# Substitutions in a nanobody against Mb2034c

The starting design is a 126-residue nanobody (VHH) that sits against a mostly helical surface of Mb2034c, an uncharacterized protein from Mycobacterium bovis. Every structure and every effect on binding described here comes from computation, not experiment.

Target sequence: AREGHTQARWQLLSVVSDRALTVPQAARRLGVTRQGVQRVANDLVVCGLAELRHNPDHRTSPLLVLTENGRRVLQAITERAIVVNNRLADAVDPAALQATRDSLRRMIVALKAERP

Starting nanobody: QVQLVETGGGLVQPGGSLRLSCTASGFNFRWYAMRWVRQAPGKGLEWLSGIRPGSDSATYADSVKGRFTISRDNAKNTLYLQMNSLQPDDTAVYFCAAQMFLFFFSDNDFGEPDYWGQGTQVTVSS

Backbone model:
Amino acid sequence: AREGHTQARWQLLSVVSDRALTVPQAARRLGVTRQGVQRVANDLVVCGLAELRHNPDHRTSPLLVLTENGRRVLQAITERAIVVNNRLADAVDPAALQATRDSLRRMIVALKAERP
Amino acid sequence: QVQLVETGGGLVQPGGSLRLSCTASGFNFRWYAMRWVRQAPGKGLEWLSGIRPGSDSATYADSVKGRFTISRDNAKNTLYLQMNSLQPDDTAVYFCAAQMFLFFFSDNDFGEPDYWGQGTQVTVSS
């Protein structure tokens, strides 16, 4: 069954939907390995949700582009996910959620400031 | 092409108010969490406020809570920041930023925004 690939498919469709990206560009944006993104991209192409197009900036790094069906699938999944994610966020005390996010943001800023 | 364009900055006296706008194009605005961030002279970036897609729920940094109000209009692809009771230490370049709301797929909710605007200057001085 393909149920275990739904999240990975959604992530890749989402980042490519704004503009066509190469696999390395998508991997950097998603914070995952190029090999992992390549496997998902191949699967999306086989399923007719994405396609590879010529990249005028790099001969050997094609652009991953959504098909019309890919856009439809992405829209349906994303709109459901927003509803689900907001229900989960609303189930947590807003003040506690805000404090947690503030603390995490401060930690991220501090860690980035220590990197040369 | 993705763009975020901030407007509404300027010079204001202490105690005054400004309303910033950030107009988005080239991406599906309603799917993105939107944020306001500022950079005061000689300082790092300071997160100010965020608003989720599909919700009017907003969060604020302690430094601006009660004085600033974030809102969005998905029909106009525009994010707003109403700033009241401005003081000299609010002087900064103000940026809007967009981050894909992928709560369950990555740390992007807490990481770097996907898109940044060019910023608008706010100066609070008598």

Numbering runs sequentially along each chain, not by an antibody scheme. Target residues are always labelled as such, and all others belong to the nanobody.

All three binding loops take part. In CDR1, Trp31 lies on target Leu74, Gln75, Thr78 and Ile82, while Arg30 pairs with target Glu79. In CDR2, Arg52 hydrogen-bonds to target Asn86 and forms a salt bridge with target Asp90. CDR3 spreads hydrophobic side chains across the site, from Met100 on target Ser14 to Phe110 on target Arg101 and Leu104. Each variant is compared with the parent, meaning the best design so far.

## Asp109→Pro

Which is predicted to bind more tightly, the Asp109→Pro variant or the parent?

Neither; they look equivalent, and the parent stays. Proline cannot keep the salt bridge from Asp109 to target Arg101. The pose shifts, taking Phe110 off the target and bringing Phe103 onto target Ala89 and Val92, which may offset the losses.

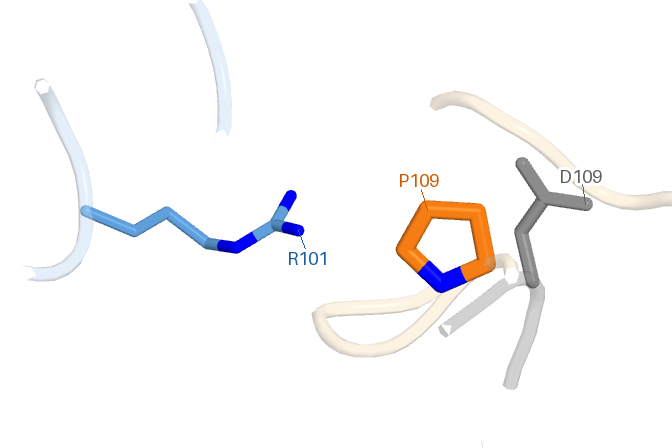
Asp109→Pro near target Arg101, with the parent laid onto the new pose, the old side chain gray, the new one orange and the target blue. Dashes in these pictures mark polar contacts in a single prediction; the text goes by what most predictions agree on, which may be fewer bonds.

## Thr59→Gly

Does Thr59→Gly sacrifice predicted binding strength?

No, it is preserved, though the substitution is not kept. Neither residue at this CDR2 position has a lasting target contact, so the side chain seems dispensable. Elsewhere, Phe104 gains target Val92 and Leu97 while Phe110 leaves target Arg101.

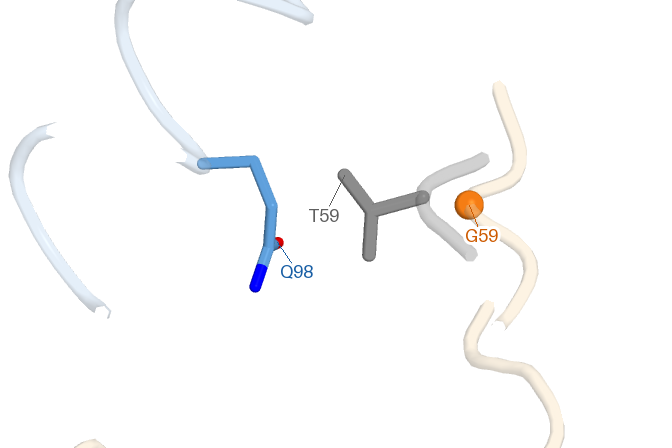
Thr59→Gly, shown with target Gln98.

## Gly26→His

Is Gly26→His predicted to give a stronger binder, a weaker binder or no change?

No change, so glycine remains. Both residues only graze target Asp18 from the edge of CDR1. The pose shifts and Phe101 reaches target Asn86, but the histidine ring itself finds no new partner.

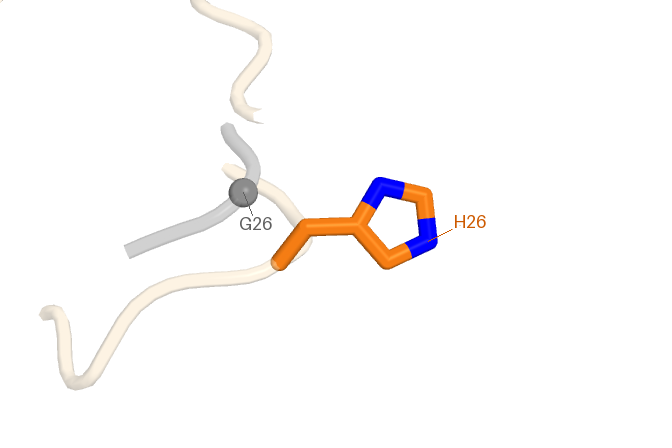
Gly26→His, with no target residue near enough to draw.

## Phe105→Ser and Tyr115→His

Compare the parent with a variant carrying Phe105→Ser and Tyr115→His: which has the higher modelled affinity?

The parent does, slightly. Its Phe105 only brushes target Gln7, whereas Tyr115 hydrogen-bonds to target Asp18 and Arg29. The shorter histidine might miss those partners, but the variant has no reliable pose, and neither substitution is tested alone.

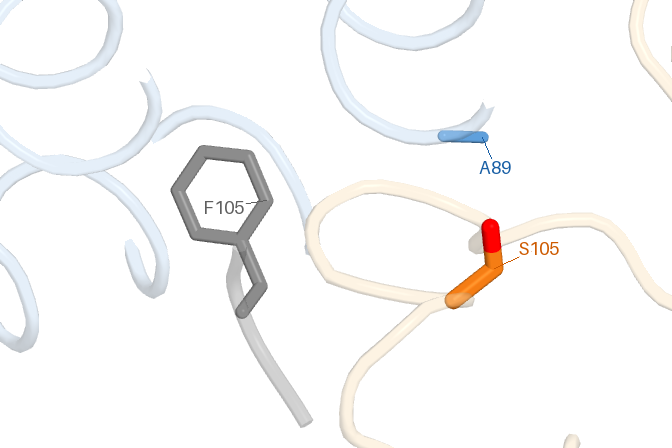
Phe105→Ser and target Ala89, with the parent overlaid on the new pose.

## Trp31→Met

Does Trp31→Met give up computed binding strength?

No, it stays about level, and the parent is retained. Tryptophan covers target Leu74, Gln75, Thr78 and Ile82, while methionine, in a shifted pose, touches target Ser14 and Thr78. New backbone hydrogen bonds, linking Phe101 to target Asn85 and Leu102 to target Gln11, may compensate for the missing ring.

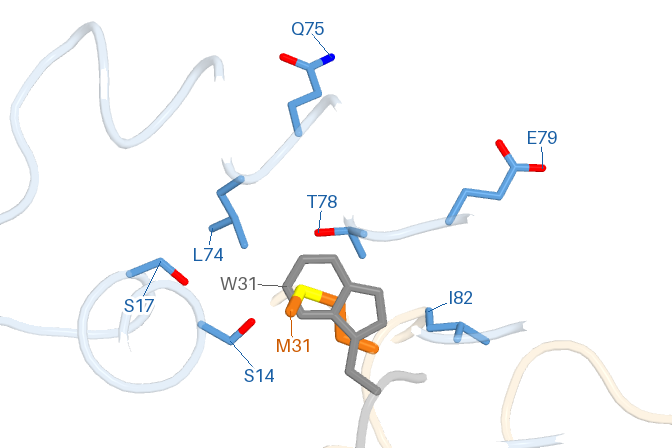
Trp31→Met among target Ser14, Leu74, Gln75, Thr78 and Ile82.

## Glu112→Trp

Where does the prediction place Glu112→Trp: stronger, weaker or unchanged?

Weaker, so glutamate stays. Glu112 in CDR3 makes no consistent target contact, and the variant cannot be placed with confidence, so contacts do not explain the loss. A bulky ring replacing a charge could alter how the loop sits.

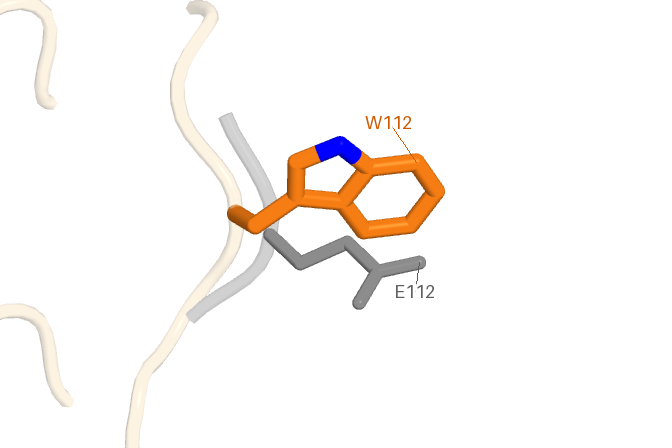
Glu112→Trp, with the parent laid onto the new pose and no target residue close enough to show.

## Arg52→Asn and Gly54→Tyr

Which is expected to hold the target better, the parent or the variant with Arg52→Asn and Gly54→Tyr?

The parent. Its Arg52 engages target Asn86, Ala89 and Asp90, and the Gly54 backbone also bonds to target Asn86. Asparagine lacks the charge for a salt bridge, and tyrosine restricts a backbone more than glycine does. Either could matter, but the variant's pose is too uncertain to tell.

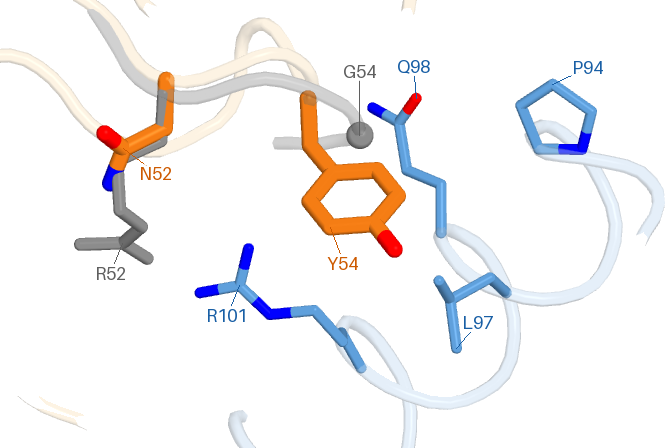
Arg52→Asn and Gly54→Tyr with target Pro94, Leu97, Gln98 and Arg101, the parent overlaid on the new pose.

## Met100→Lys

Does Met100→Lys sacrifice predicted binding strength?

No, strength improves, and this variant becomes the parent. Methionine simply rests on target Ser14. Lysine lies against target Ser14 and Val15, hydrogen-bonds to target Ser17 and the backbone of target Ser14, and forms a salt bridge with target Asp18.

Lysine probably suits this polar, acidic patch because its hydrocarbon stem preserves packing while its charged tip donates hydrogen bonds. Next door, Phe101 also gains target Trp10 and Ala81.

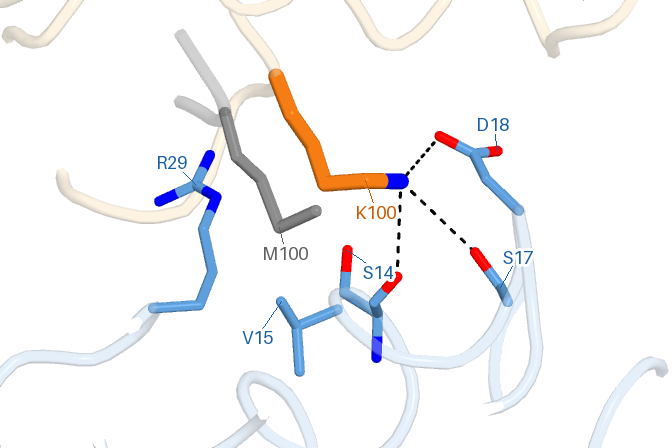
Met100→Lys among target Ser14, Val15, Ser17, Asp18 and Arg29.

## Trp31→Tyr

Does Trp31→Tyr count as stronger, weaker or unchanged in modelled binding?

Slightly weaker, and it is dropped. In this parent Trp31 hydrogen-bonds to target Glu79. Tyrosine keeps that bond and the contact with target Thr78, but trades target Leu74 and Gln75 for packing against target Glu79 and Ile82. The trade seems a little less favorable here, although the earlier methionine suggests that tryptophan is not essential.

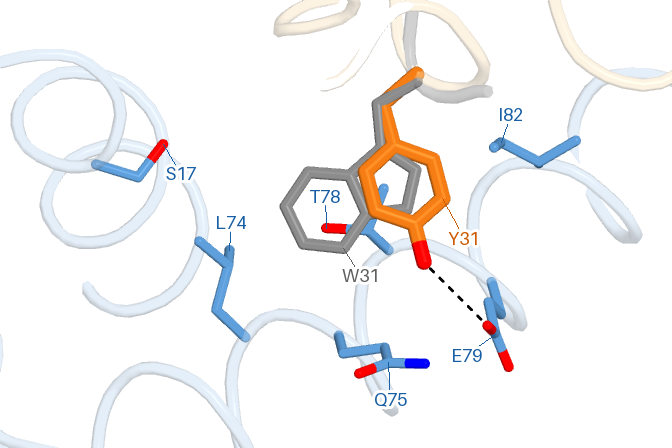
Trp31→Tyr beside target Leu74, Gln75, Thr78, Glu79 and Ile82.

## Pro53→Trp and Phe101→Met

Set Pro53→Trp with Phe101→Met against the parent: which is predicted to bind more tightly?

The parent is. Pro53 sits on target Ile82 and bonds through its backbone to target Asn86, whereas tryptophan hardly meets either. Met101 keeps phenylalanine's contacts with target Trp10 and Ala81 but loses target Ile82 and Asn85. Both sites lose contact, so this variant cannot apportion the cost.

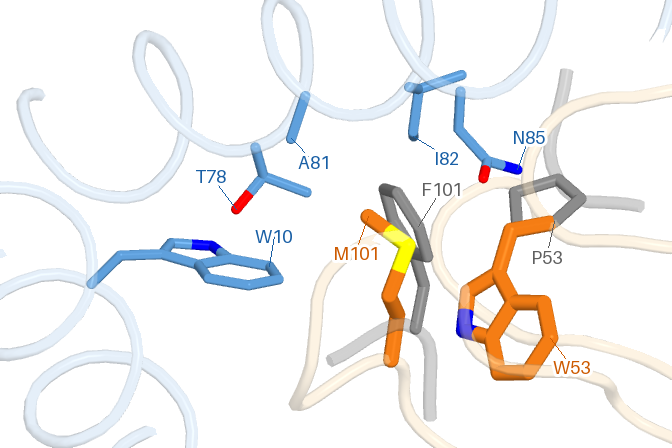
Pro53→Trp and Phe101→Met with target Trp10, Ala81, Ile82 and Asn85.

## Pro53→Tyr and Glu112→Tyr

Do Pro53→Tyr and Glu112→Tyr together cost computed affinity?

Yes, and neither is kept. Tyr53 preserves proline's contacts, but neighboring Gly54 loses its backbone bond to target Asn86, perhaps because the ring displaces the loop. Glu112 only skims target Lys112, and tyrosine there finds no stable partner. Either substitution could be responsible.

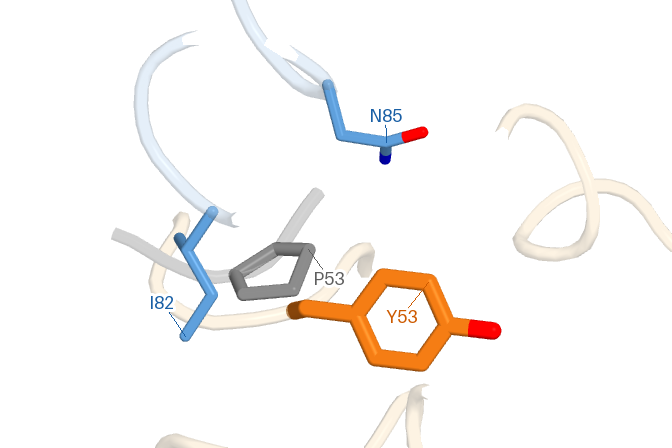
Pro53→Tyr beside target Ile82 and Asn85.

## Phe101→Met

On its own, is Phe101→Met predicted to strengthen binding, weaken it or leave it alone?

It weakens it, so phenylalanine stays. Methionine still reaches target Trp10, Ala81 and Ile82 but misses target Asn85, and Lys100 loses its bond to target Ser17. A broad, rigid ring probably fills this largely hydrophobic space better than a flexible chain.

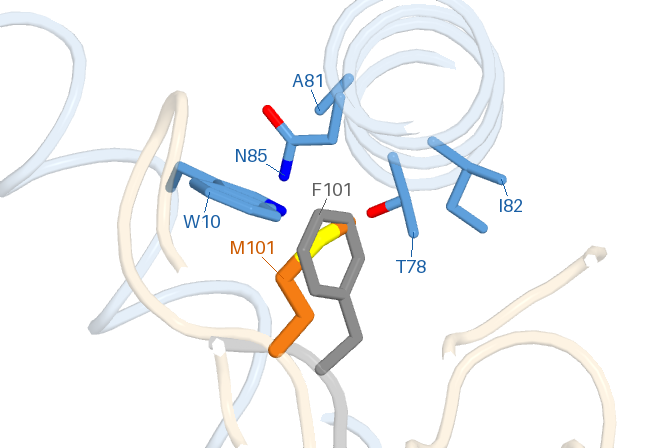
Phe101→Met among target Trp10, Thr78, Ala81, Ile82 and Asn85.

## Trp31→Tyr and Phe104→Asn

Which has the tighter modelled binding, the parent or the variant with Trp31→Tyr and Phe104→Asn?

Neither, so the parent stands. Tyr31 rests on target Thr78 and Ile82 without tryptophan's bond to target Glu79. Asn104 gives up phenylalanine's packing along target Ala81, Val84, Asn85 and Leu88. However, the pose shifts, and Phe27, Asn28 and Tyr32 gain contacts with target Asp18, possibly restoring the balance.

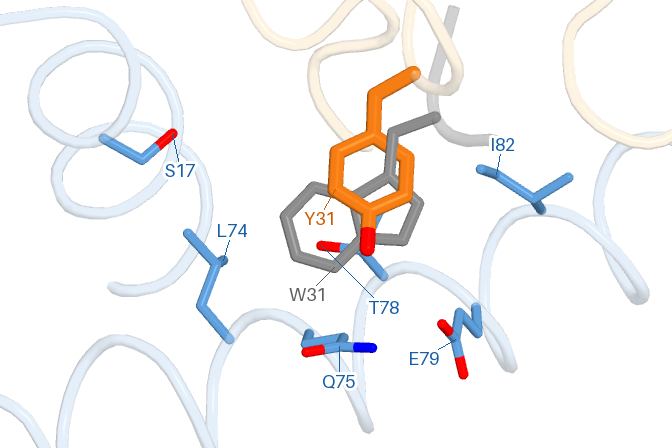
Trp31→Tyr with target Leu74, Gln75, Thr78, Glu79 and Ile82.

## Pro53→Ala and Ser106→Asp

Is predicted strength sacrificed by combining Pro53→Ala with Ser106→Asp?

No, it improves, and both pass into the new parent. Alanine keeps proline's contacts with target Ile82 and Asn86. Ser106 has no regular partner, while aspartate just reaches target Arg105, whose opposite charge may attract it. Elsewhere, Trp31 gains target Ile82 and Leu102 gains target Leu30. Neither substitution can be credited alone.

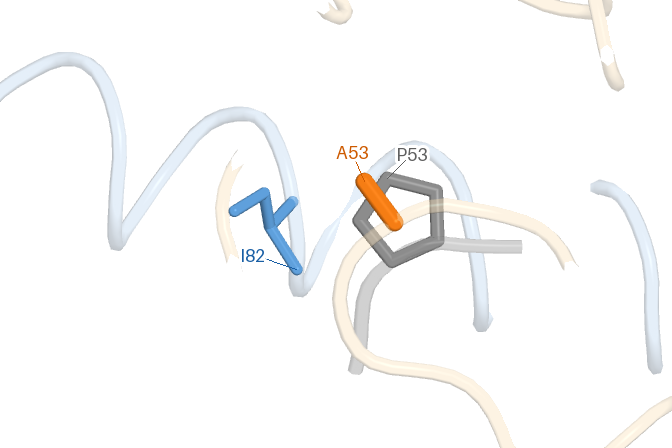
Pro53→Ala beside target Ile82.

## Arg30→Ser and Ala53→Pro

How should Arg30→Ser with Ala53→Pro be classed in predicted binding: stronger, weaker or unchanged?

Unchanged, so the parent remains. Serine loses arginine's salt bridge to target Glu79 and only brushes target Ile82, while proline makes the same contacts as alanine. This suggests that the bridge is dispensable and that either compact residue fits position 53, though opposing effects could cancel.

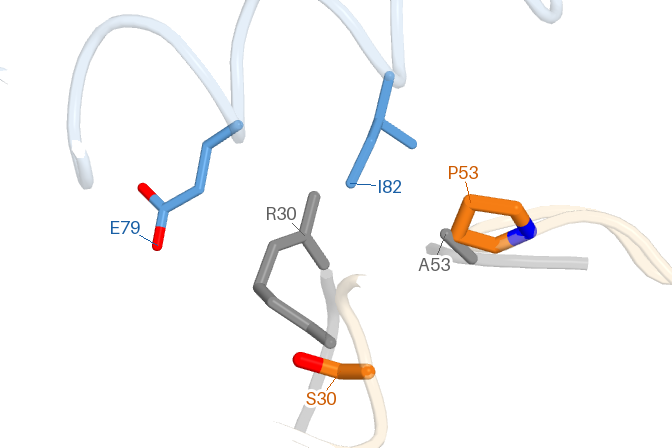
Arg30→Ser and Ala53→Pro with target Glu79 and Ile82.

## Trp31→Tyr and Lys100→His

Compare Trp31→Tyr plus Lys100→His with the parent: which is computed to bind more tightly?

The parent, by a wide margin. Histidine, shorter and mostly uncharged, touches target Ser14 but loses lysine's hydrogen bonds and its salt bridge to target Asp18. Tyr31 loses target Leu74 and Gln75 and the bond to target Glu79. Since Trp31→Tyr alone costs little in an earlier parent, losing lysine is the likelier main cause, though it is not isolated here.

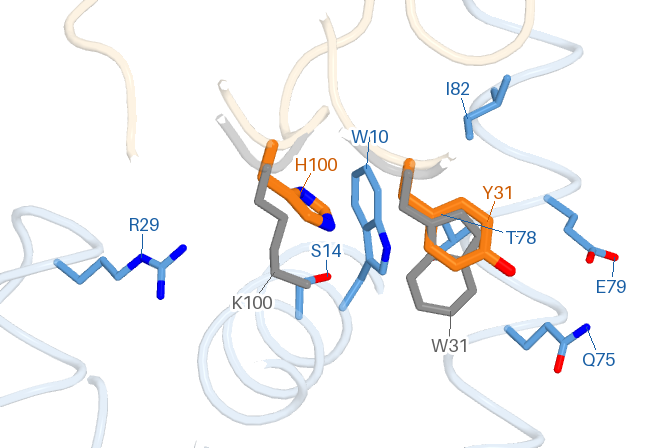
Trp31→Tyr and Lys100→His with target Trp10, Ser14, Thr78, Glu79 and Ile82.

## Ala53→Trp

Does Ala53→Trp give up modelled binding strength?

Yes, so alanine stays. Tryptophan retains the contacts with target Ile82 and Asn86, but Gly54 loses its bond to target Asn86, and Arg52 switches its bond to that residue's backbone. Bulk at position 53 appears to disturb its neighbors, consistent with the earlier variants carrying tryptophan or tyrosine here.

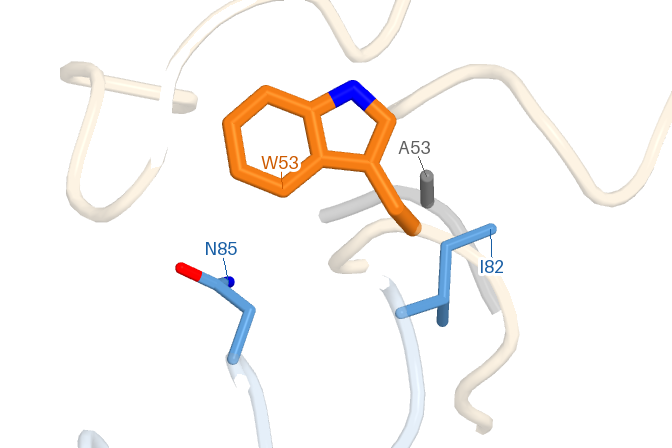
Ala53→Trp beside target Ile82 and Asn85.

## Phe103→Asn

Is the Phe103→Asn variant expected to be a stronger binder, a weaker one or the same?

Slightly stronger, and it becomes the parent. Phenylalanine leans on target Leu30, whereas asparagine hydrogen-bonds to target Gln7 and Gln11. An amide can both donate and accept hydrogen bonds, which plausibly suits these glutamines. Losses elsewhere, including the Ala53 backbone bond to target Asn86, may limit the gain.

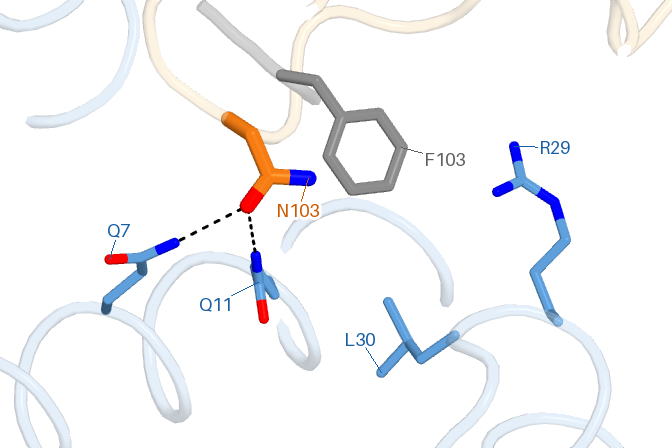
Phe103→Asn among target Gln7, Gln11, Arg29 and Leu30.

## Phe105→Trp

Which is predicted to bind more tightly, the Phe105→Trp variant or the parent?

They look equivalent, so phenylalanine is retained. In this parent Phe105 lies on target Leu88 and Ala89, with a backbone bond to target Asn85. Tryptophan only grazes target Gln7. Ala53 regains its bond to target Asn86, but the contacts do not fully explain the tie.

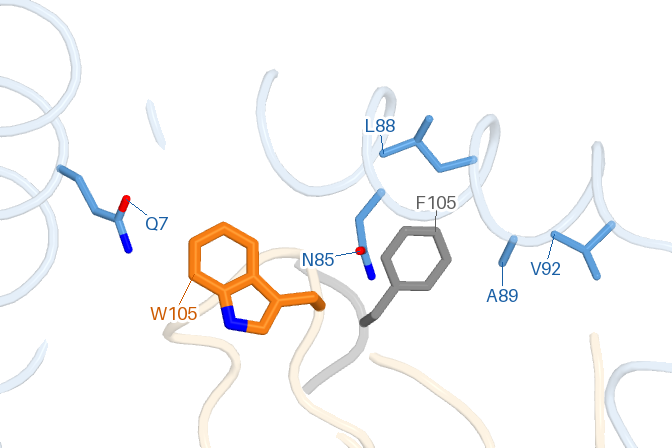
Phe105→Trp with target Gln7, Asn85, Leu88, Ala89 and Val92.

## What this target wants from a binder

The best design carries Pro53→Ala, Met100→Lys, Phe103→Asn and Ser106→Asp. It is predicted to bind far better than the start, with moderate confidence in the modelled interface.

Final nanobody: QVQLVETGGGLVQPGGSLRLSCTASGFNFRWYAMRWVRQAPGKGLEWLSGIRAGSDSATYADSVKGRFTISRDNAKNTLYLQMNSLQPDDTAVYFCAAQKFLNFFDDNDFGEPDYWGQGTQVTVSS

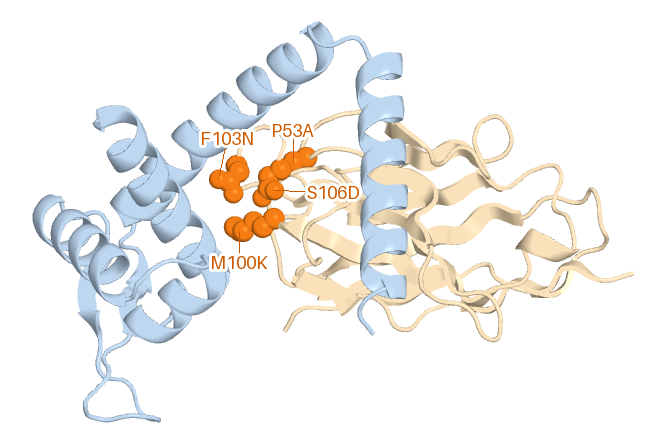
The final complex, with the target pale blue, the nanobody pale orange and side chains that differ from the start as orange spheres.

The predictions most clearly favor a long, positive side chain at position 100, facing target Ser14 and Asp18, and an aromatic ring at 101, among target Trp10, Ala81, Ile82 and Asn85. They mildly favor an amide at 103 for target Gln7 and Gln11. In CDR2 they favor a compact residue at 53, with Arg52 and Gly54 bonding to target Asn86. Aspartate at 106 is supported only in combination with Ala53.

Trp31, Phe104, Phe105 and Phe110 supply further packing, while Arg30, Asp109 and Asp114 form salt bridges. Variants altered at 30, 31, 104, 105 or 109 can tie with their parents, so a visible contact is not necessarily a required one. The predictions argue against large aromatics at 53 or 112, methionine at 101, replacing Arg52 and Gly54 together, and giving up the charge at 100.